# A nanobody against a mycobacterial UbiC-associated domain

A proline sits at the end of a run of hydrophobic strand residues in the UbiC transcription regulator-associated domain-containing protein of Mycobacterium sp. ACS1612. Nearby, a helix presents a glutamate, a leucine and two arginines, giving the site both greasy and charged surfaces.

Target sequence: MRGGEVRRDTLVVPSGLHPDEVLALAERRAQSQVASDEVVSFVYLHGSRPADSVGAERIWRFSYRVTPRDDT

Starting nanobody (VHH): QVQLQESGGGLVQPGGSLRLSCAASGTSTLGILMGWYRQAPGKERELVASIFGPVRTTYAESVEGRFTISRDNVKNTLYLQMNSLKPEDTAMYYCRDFLWESWGQGTQVTVSS

Backbone model:
């Protein structure tokens, strides 16, 4: 299924996380943002940049798709 | 959703030790990525240590080798063991849950002779 609403969000996290770790957090954040009758899919990281002047944190951009749960 | 409460701060002499605790309350549990920050008067809040899951940790250069972050998922509590404390460690210390972007109210650590 390729349809659905695309949403975008950011995460500010410590520097040095592996992208797989950031992706896991992004998936959990996305699931926290949707209603119980919605499904999250296709969580995708779009890159990161420093979030502070000393480089201790990075801001990651990500997107995901939200589709209605079809079980009613 | 997560309420965080820090404790364990106090006044200590240089070279001393303290252990900070951060407890989640209500129906929530600590997130998979947790951290400790500190803020001294007139300075920006800075990341001191972080922990991803049970073992993957990071430390600010200024505290590496002296501070240890850990978590106890049974007690739902995050810890910061601070050894060899220095006057420049004086600050309000906060815990943070990066998933929910939650902050605690802070606990004061003062290192002075």

Every structure and effect described here comes from a computed prediction of the interface, not from measurement. Residues are numbered sequentially along each chain, and all edits are in the binder.

## The target's strand

What does G31S/P54D/F98Y do to the starting design?

Prediction: Predicted binding is improved, and all three edits are kept. In CDR3, Y98 retains the phenylalanine's packing against target V13 and P14, adding contact with V12 and a backbone hydrogen bond to R29. Binder R96 loses its salt bridge to target E57. Positions 31 and 54 make no steady contact before or after, but the gain cannot be assigned to any one edit.

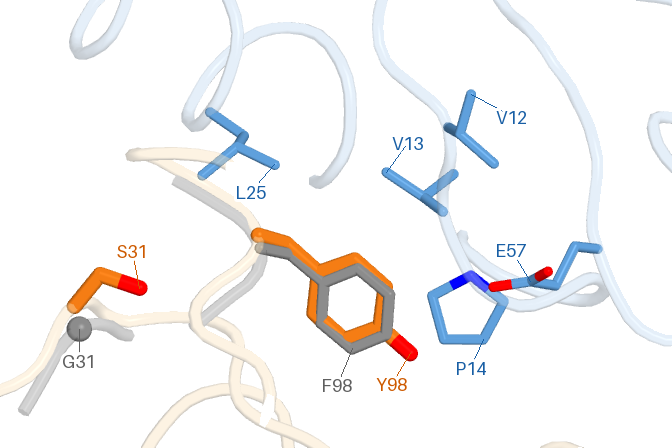
F98Y and G31S with target V12, V13 and P14, showing old side chains in gray, new ones in orange and target residues in blue. The close-ups each come from a single predicted structure, whose polar contacts are dashed; a bond that most other predictions lack is treated as absent in the text.

How does S50E fare in CDR2?

Prediction: It scores far below the best design so far, so serine stays. Binder S50 rests against target P14, whereas the glutamate design cannot be placed reliably. A longer, charged side chain probably fits poorly against the nonpolar proline ring.

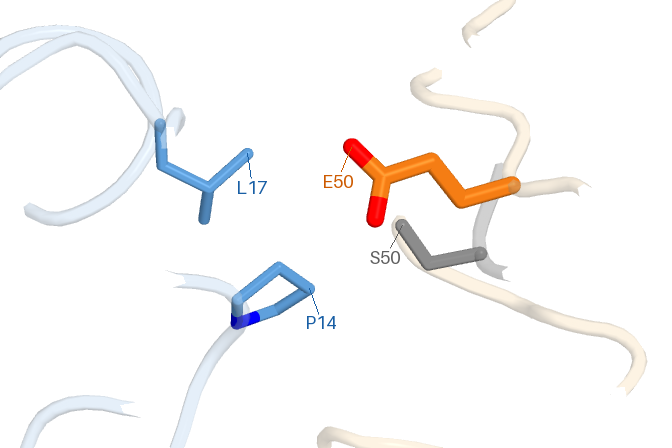
S50E beside target P14 and L17.

## The charged helix

What happens with E101M in CDR3?

Prediction: Predicted binding is sharply reduced, and the edit is dropped. Binder E101 forms a salt bridge with target R29, while methionine lies against target V12 instead. Binder R96 regains its bridge to target E57, but that apparently cannot replace the charge pair at the helix.

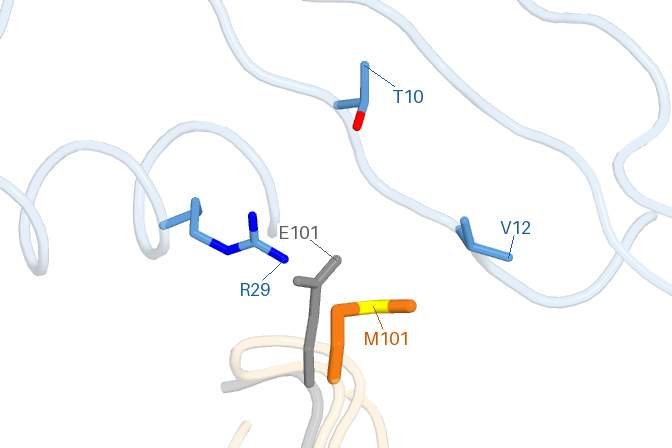
E101M with target T10, V12 and R29.

What is the effect of L99I, also in CDR3?

Prediction: Predicted binding is essentially unchanged, and leucine stays. Isoleucine still touches target L25 and R28 and keeps the backbone hydrogen bond to R29, though it stops packing against that arginine. Among other shifts, binder L47 and S50 leave target P14 while binder F52 gains target L17 and L25, so gains and losses may cancel.

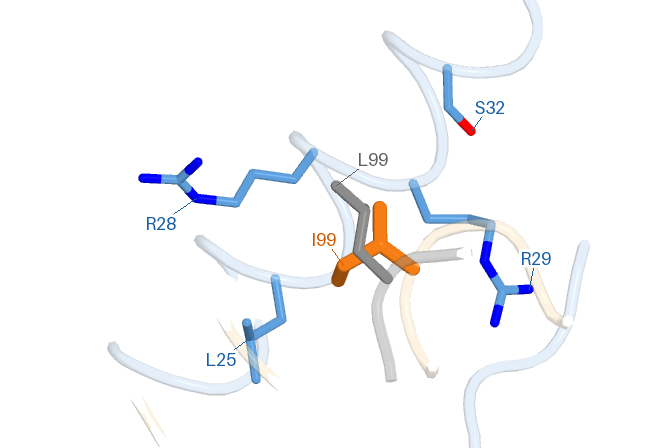
L99I with target L25, R28, R29 and S32.

How does R56S in CDR2 compare?

Prediction: This design scores above the best so far and replaces it. Arginine makes a salt bridge with target E21 and a hydrogen bond to the backbone of target G16; serine simply hydrogen-bonds to E21. The contacts alone do not explain the gain, though a short side chain may cost less to hold in place.

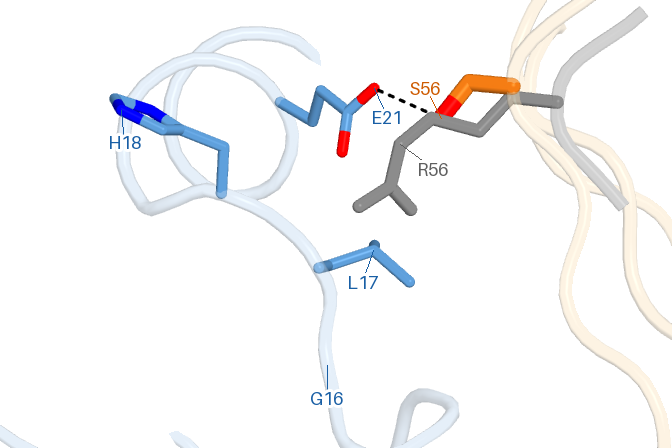
R56S with target G16, L17, H18 and E21.

## Where CDR3 spans strand and helix

What follows from S50R/Y98H/L99G?

Prediction: Predicted binding falls steeply, and none of the edits is kept. No reliable complex emerges. Glycine removes the side chain that lies against target L25, R28 and R29, while arginine and histidine bring more polar groups toward target P14. Any of these could be responsible.

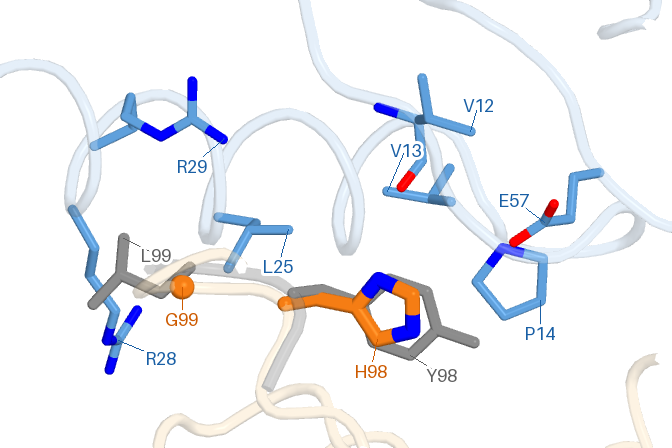
Y98H and L99G laid onto the earlier design's pose, with target V13, P14, L25, R28 and R29.

Where does I32L/S56D/Y98S land?

Prediction: Far below the best design so far, which stands. The binding mode is uncertain, leaving only the old contacts as clues. Serine removes the ring covering target V13 and P14, aspartate may repel target E21, and leucine reshapes the CDR1 side chain that meets target R28.

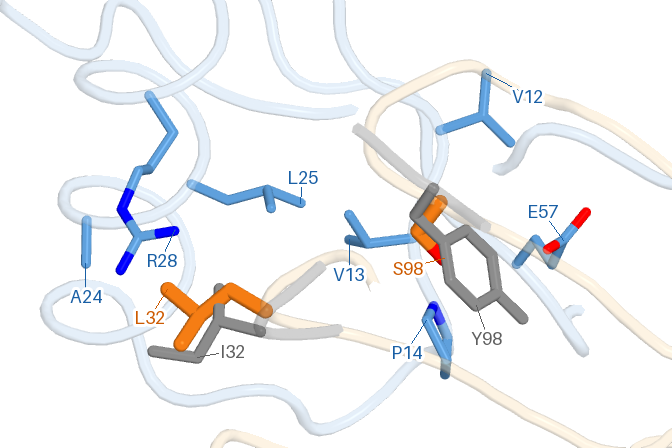
Y98S and I32L with target V13, P14, L25 and R28.

What does T58S/Y98F/W100T change?

Prediction: Predicted binding is improved, and the trio is carried forward. F98 covers target V13 and P14 as tyrosine does, T100 gives up the tryptophan's contact with target S32, and position 58 in CDR2 has no steady partner either way. The hydroxyl and the tryptophan both seem dispensable, but the contacts do not reveal which edit helps.

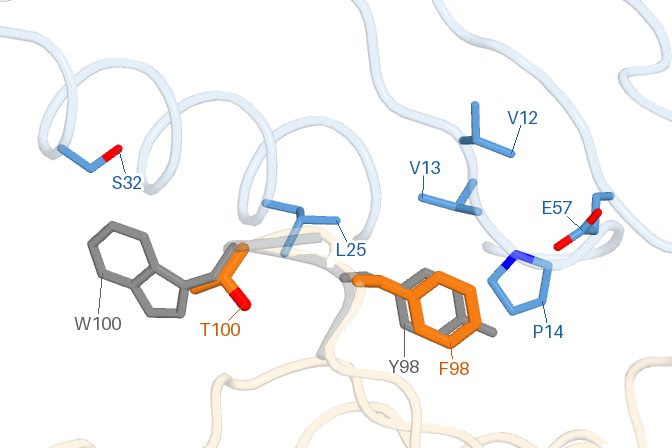
Y98F and W100T with target V13, P14 and S32.

How about L33R/F52H/L99M, one edit in each CDR?

Prediction: The design scores far below the best so far and is set aside. It has no dependable placement on the target. Binder L33 sits among target V13, L17 and L25, a hydrophobic cluster likely to disfavor arginine. Changing the binder's contacts with the helix at 52 and 99 may add to the cost.

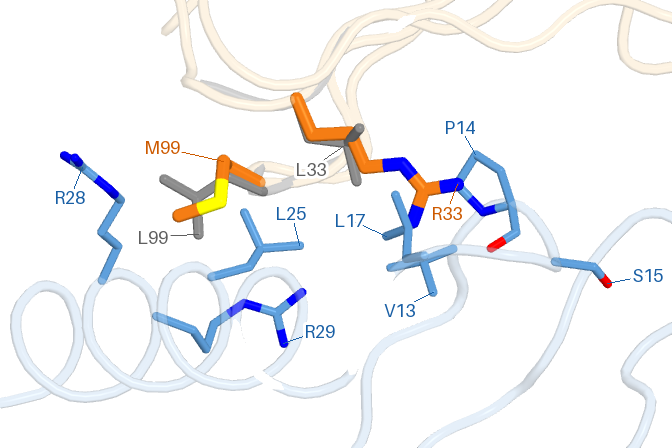
L99M and L33R laid onto the earlier design's pose, with target V13, L17, L25, R28 and R29.

## Around the target's proline

What does F98W do on its own?

Prediction: Predicted binding is reduced, so phenylalanine remains. Tryptophan keeps target P14 and gains a hydrogen bond to E57 and a backbone one to R29, but it loses V13. Binder Y37 also stops packing against target E57. Fit against the strand seems to matter more here than extra hydrogen bonds.

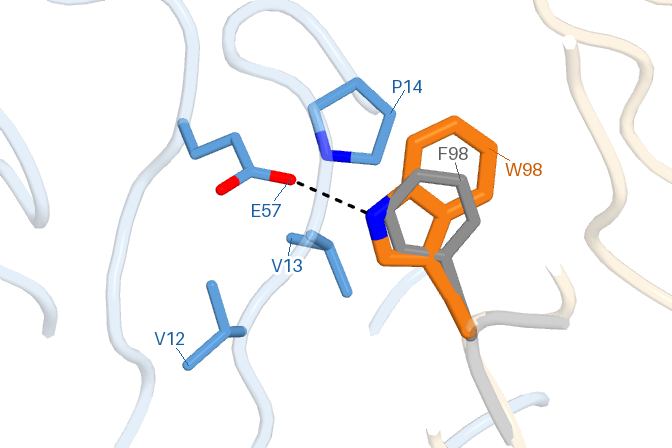
F98W with target V12, V13, P14 and E57.

What comes of S50Y/F52E/F98L?

Prediction: A large drop in predicted binding rules these edits out. The complex is too uncertain to read new contacts from. Tyrosine may crowd target P14, glutamate puts a like charge near target E21, and leucine offers the strand less surface than a ring does.

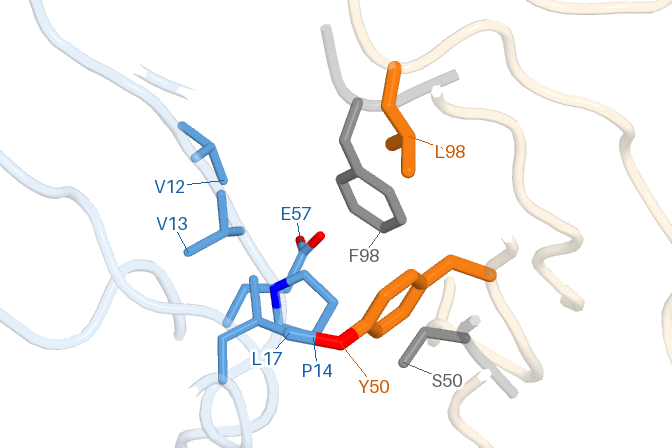
F98L and S50Y with target V13, P14 and L17.

And S50A/F52Y/F98E, at the same positions?

Prediction: This also scores far below the best design so far and is discarded. No trustworthy arrangement is found. The alanine and tyrosine edits are chemically mild, so a charge facing target V13 and P14 is the likeliest cause, although it is not tested alone.

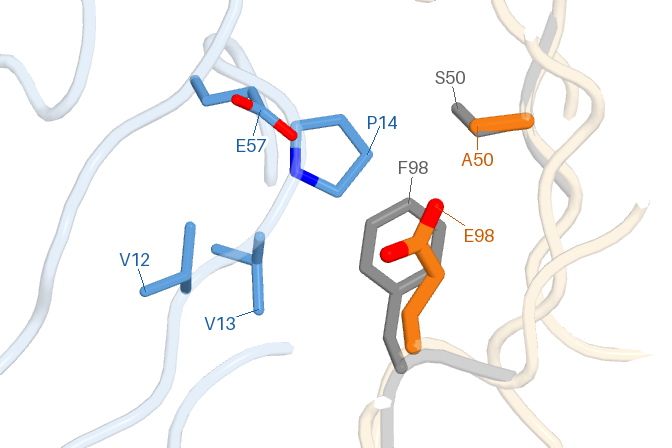
F98E and S50A laid onto the earlier design's pose, with target V12, V13, P14 and E57.

How does the all-hydrophobic set L33F/F52L/F98L perform?

Prediction: Predicted binding is greatly reduced, and the set is not kept. The nanobody's position becomes uncertain. The original side chains together cover target V13, P14, L17, E21 and L25, and the result suggests that this surface selects for shape as well as greasiness.

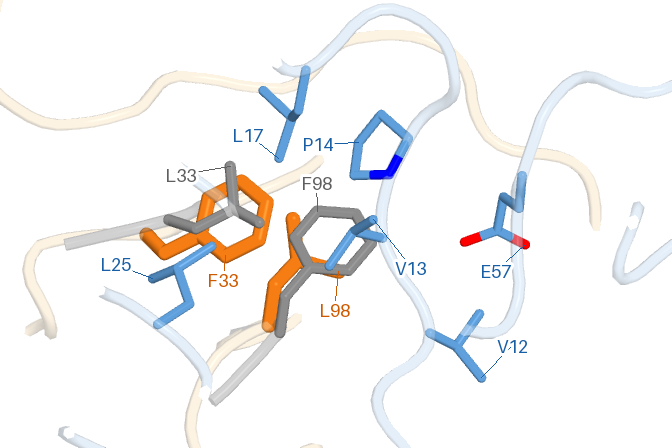
L33F and F98L with target V13, P14, L17 and L25.

What is the result of L33R/S50D/F98L?

Prediction: It falls far below the best design so far, which is retained. With no credible complex to inspect, a plausible reading is that charges at binder positions 33 and 50 are costly to bury against target V13, P14 and L25. Losing the ring at 98 may compound this.

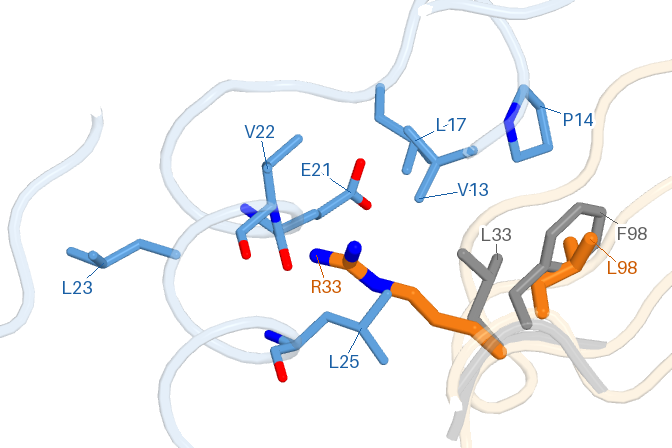
L33R and F98L laid onto the earlier design's pose, with target V13, P14, L17 and L25.

## Beside the helix arginines

What does L99I do in the present background?

Prediction: This time predicted binding is strongly reduced, and leucine again stays. Isoleucine keeps the contacts with target L25, R28 and R29. Elsewhere, binder L33 loses target L17 and binder S56 loses its hydrogen bond to target E21, while binder F52 gains target L25. Branching closer to the backbone may shift the neighboring loops, at a cost that depends on the rest of the sequence.

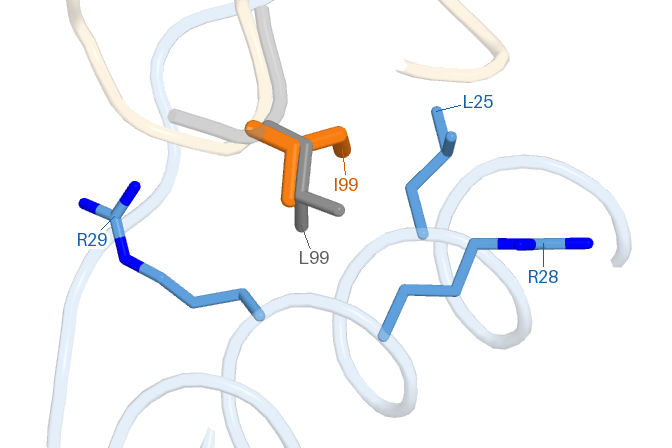
L99I with target L25, R28 and R29.

How does I32L/L99D/E101Y score?

Prediction: Far below the best design so far, so nothing is carried forward. L32 adds target L25 to its contact with R28. D99 forms a salt bridge with target R28 but gives up leucine's packing and backbone hydrogen bond, and Y101 trades the target R29 salt bridge for packing and a hydrogen bond at V12. Losing both links to R29 probably hurts, in line with E101M.

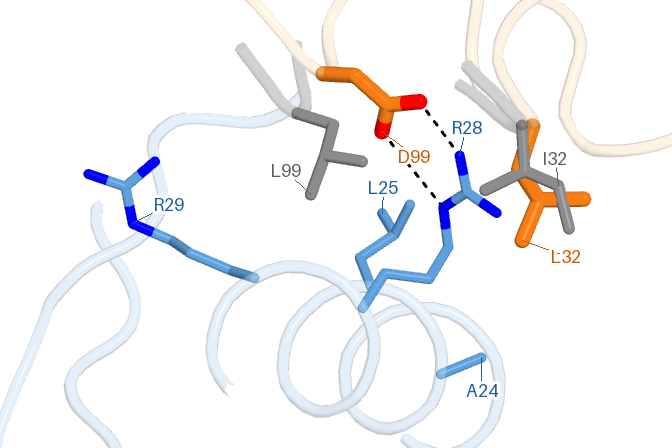
L99D and I32L with target A24, L25, R28 and R29.

## The hydrophobic patch and surrounding loops

What happens under S31G/D54P/F98Y?

Prediction: Predicted binding is reduced, and the edits are dropped. Y98 keeps target V13 and P14 and adds a backbone hydrogen bond to R29, while positions 31 and 54 still lack steady contacts. This hints that the earlier gain from G31S/P54D/F98Y owes something to those two positions, perhaps through loop shape, though neither is isolated.

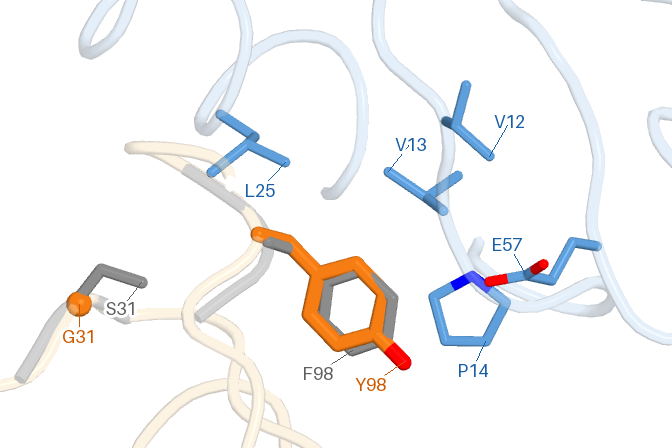
F98Y and S31G with target V12, V13 and P14.

What does L33I/F52K/F98A bring?

Prediction: The design scores far below the best so far and is not adopted. Its placement on the target is unresolved. Lysine could in principle pair with target E21, but alanine removes most of the side chain covering target V13 and P14, and isoleucine may disturb the adjoining packing.

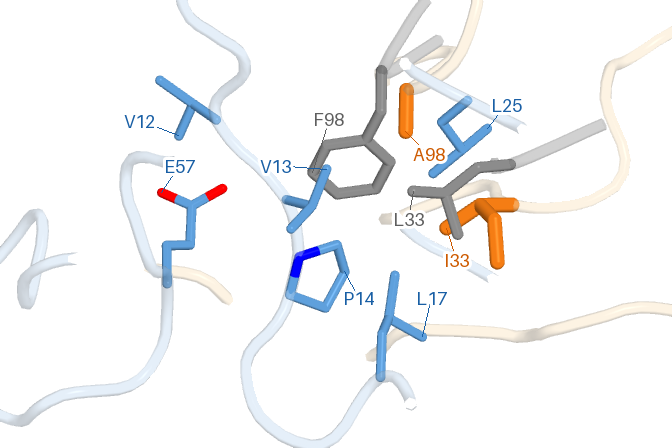
L33I and F98A with target V13, P14, L17 and L25.

## The whole interface

The best design overall is the one reached with T58S/Y98F/W100T. It differs from the start by G31S/P54D/R56S/T58S/W100T, scores far above it and has a confidently predicted interface.

Final sequence: QVQLQESGGGLVQPGGSLRLSCAASGTSTLSILMGWYRQAPGKERELVASIFGDVSTSYAESVEGRFTISRDNVKNTLYLQMNSLKPEDTAMYYCRDFLTESWGQGTQVTVSS

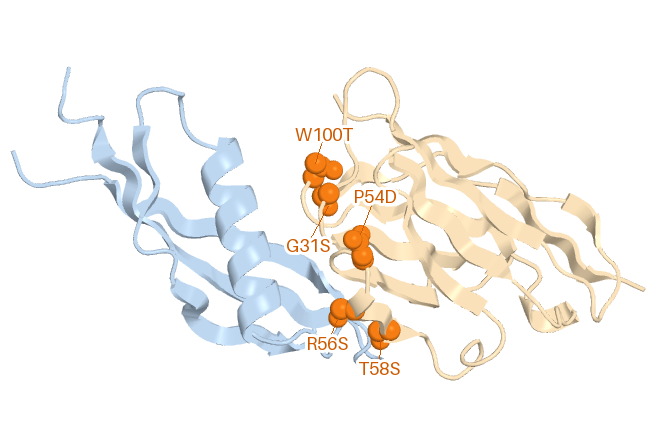
The final complex, with the target in pale blue, the binder in pale orange and side chains that differ from the start as orange spheres.

What does this target want from a binder?

The predictions favor a closely fitted hydrophobic center: binder F98 on target V13 and P14, binder L33 among target V13, L17 and L25, and binder L99 along the helix with a backbone hydrogen bond to target R29. A small residue at binder position 50 suits the proline. Around this center, they favor an acidic E101 opposite target R29 and a short, polar S56 at target E21. Binder F52 also meets E21, binder I32 meets target R28, and framework Y37 and L47 meet target E57 and P14, respectively. Positions 32, 33 and 52 change only in combinations and the framework pair is never edited, so their needs are less certain.

The predictions disfavor charges against the hydrophobic patch, loss of the salt bridge to target R29, and tryptophan at binder position 98. Every combination with a smaller residue at 98 also scores poorly, and even a swap as mild as L99I needs checking again once other positions have changed.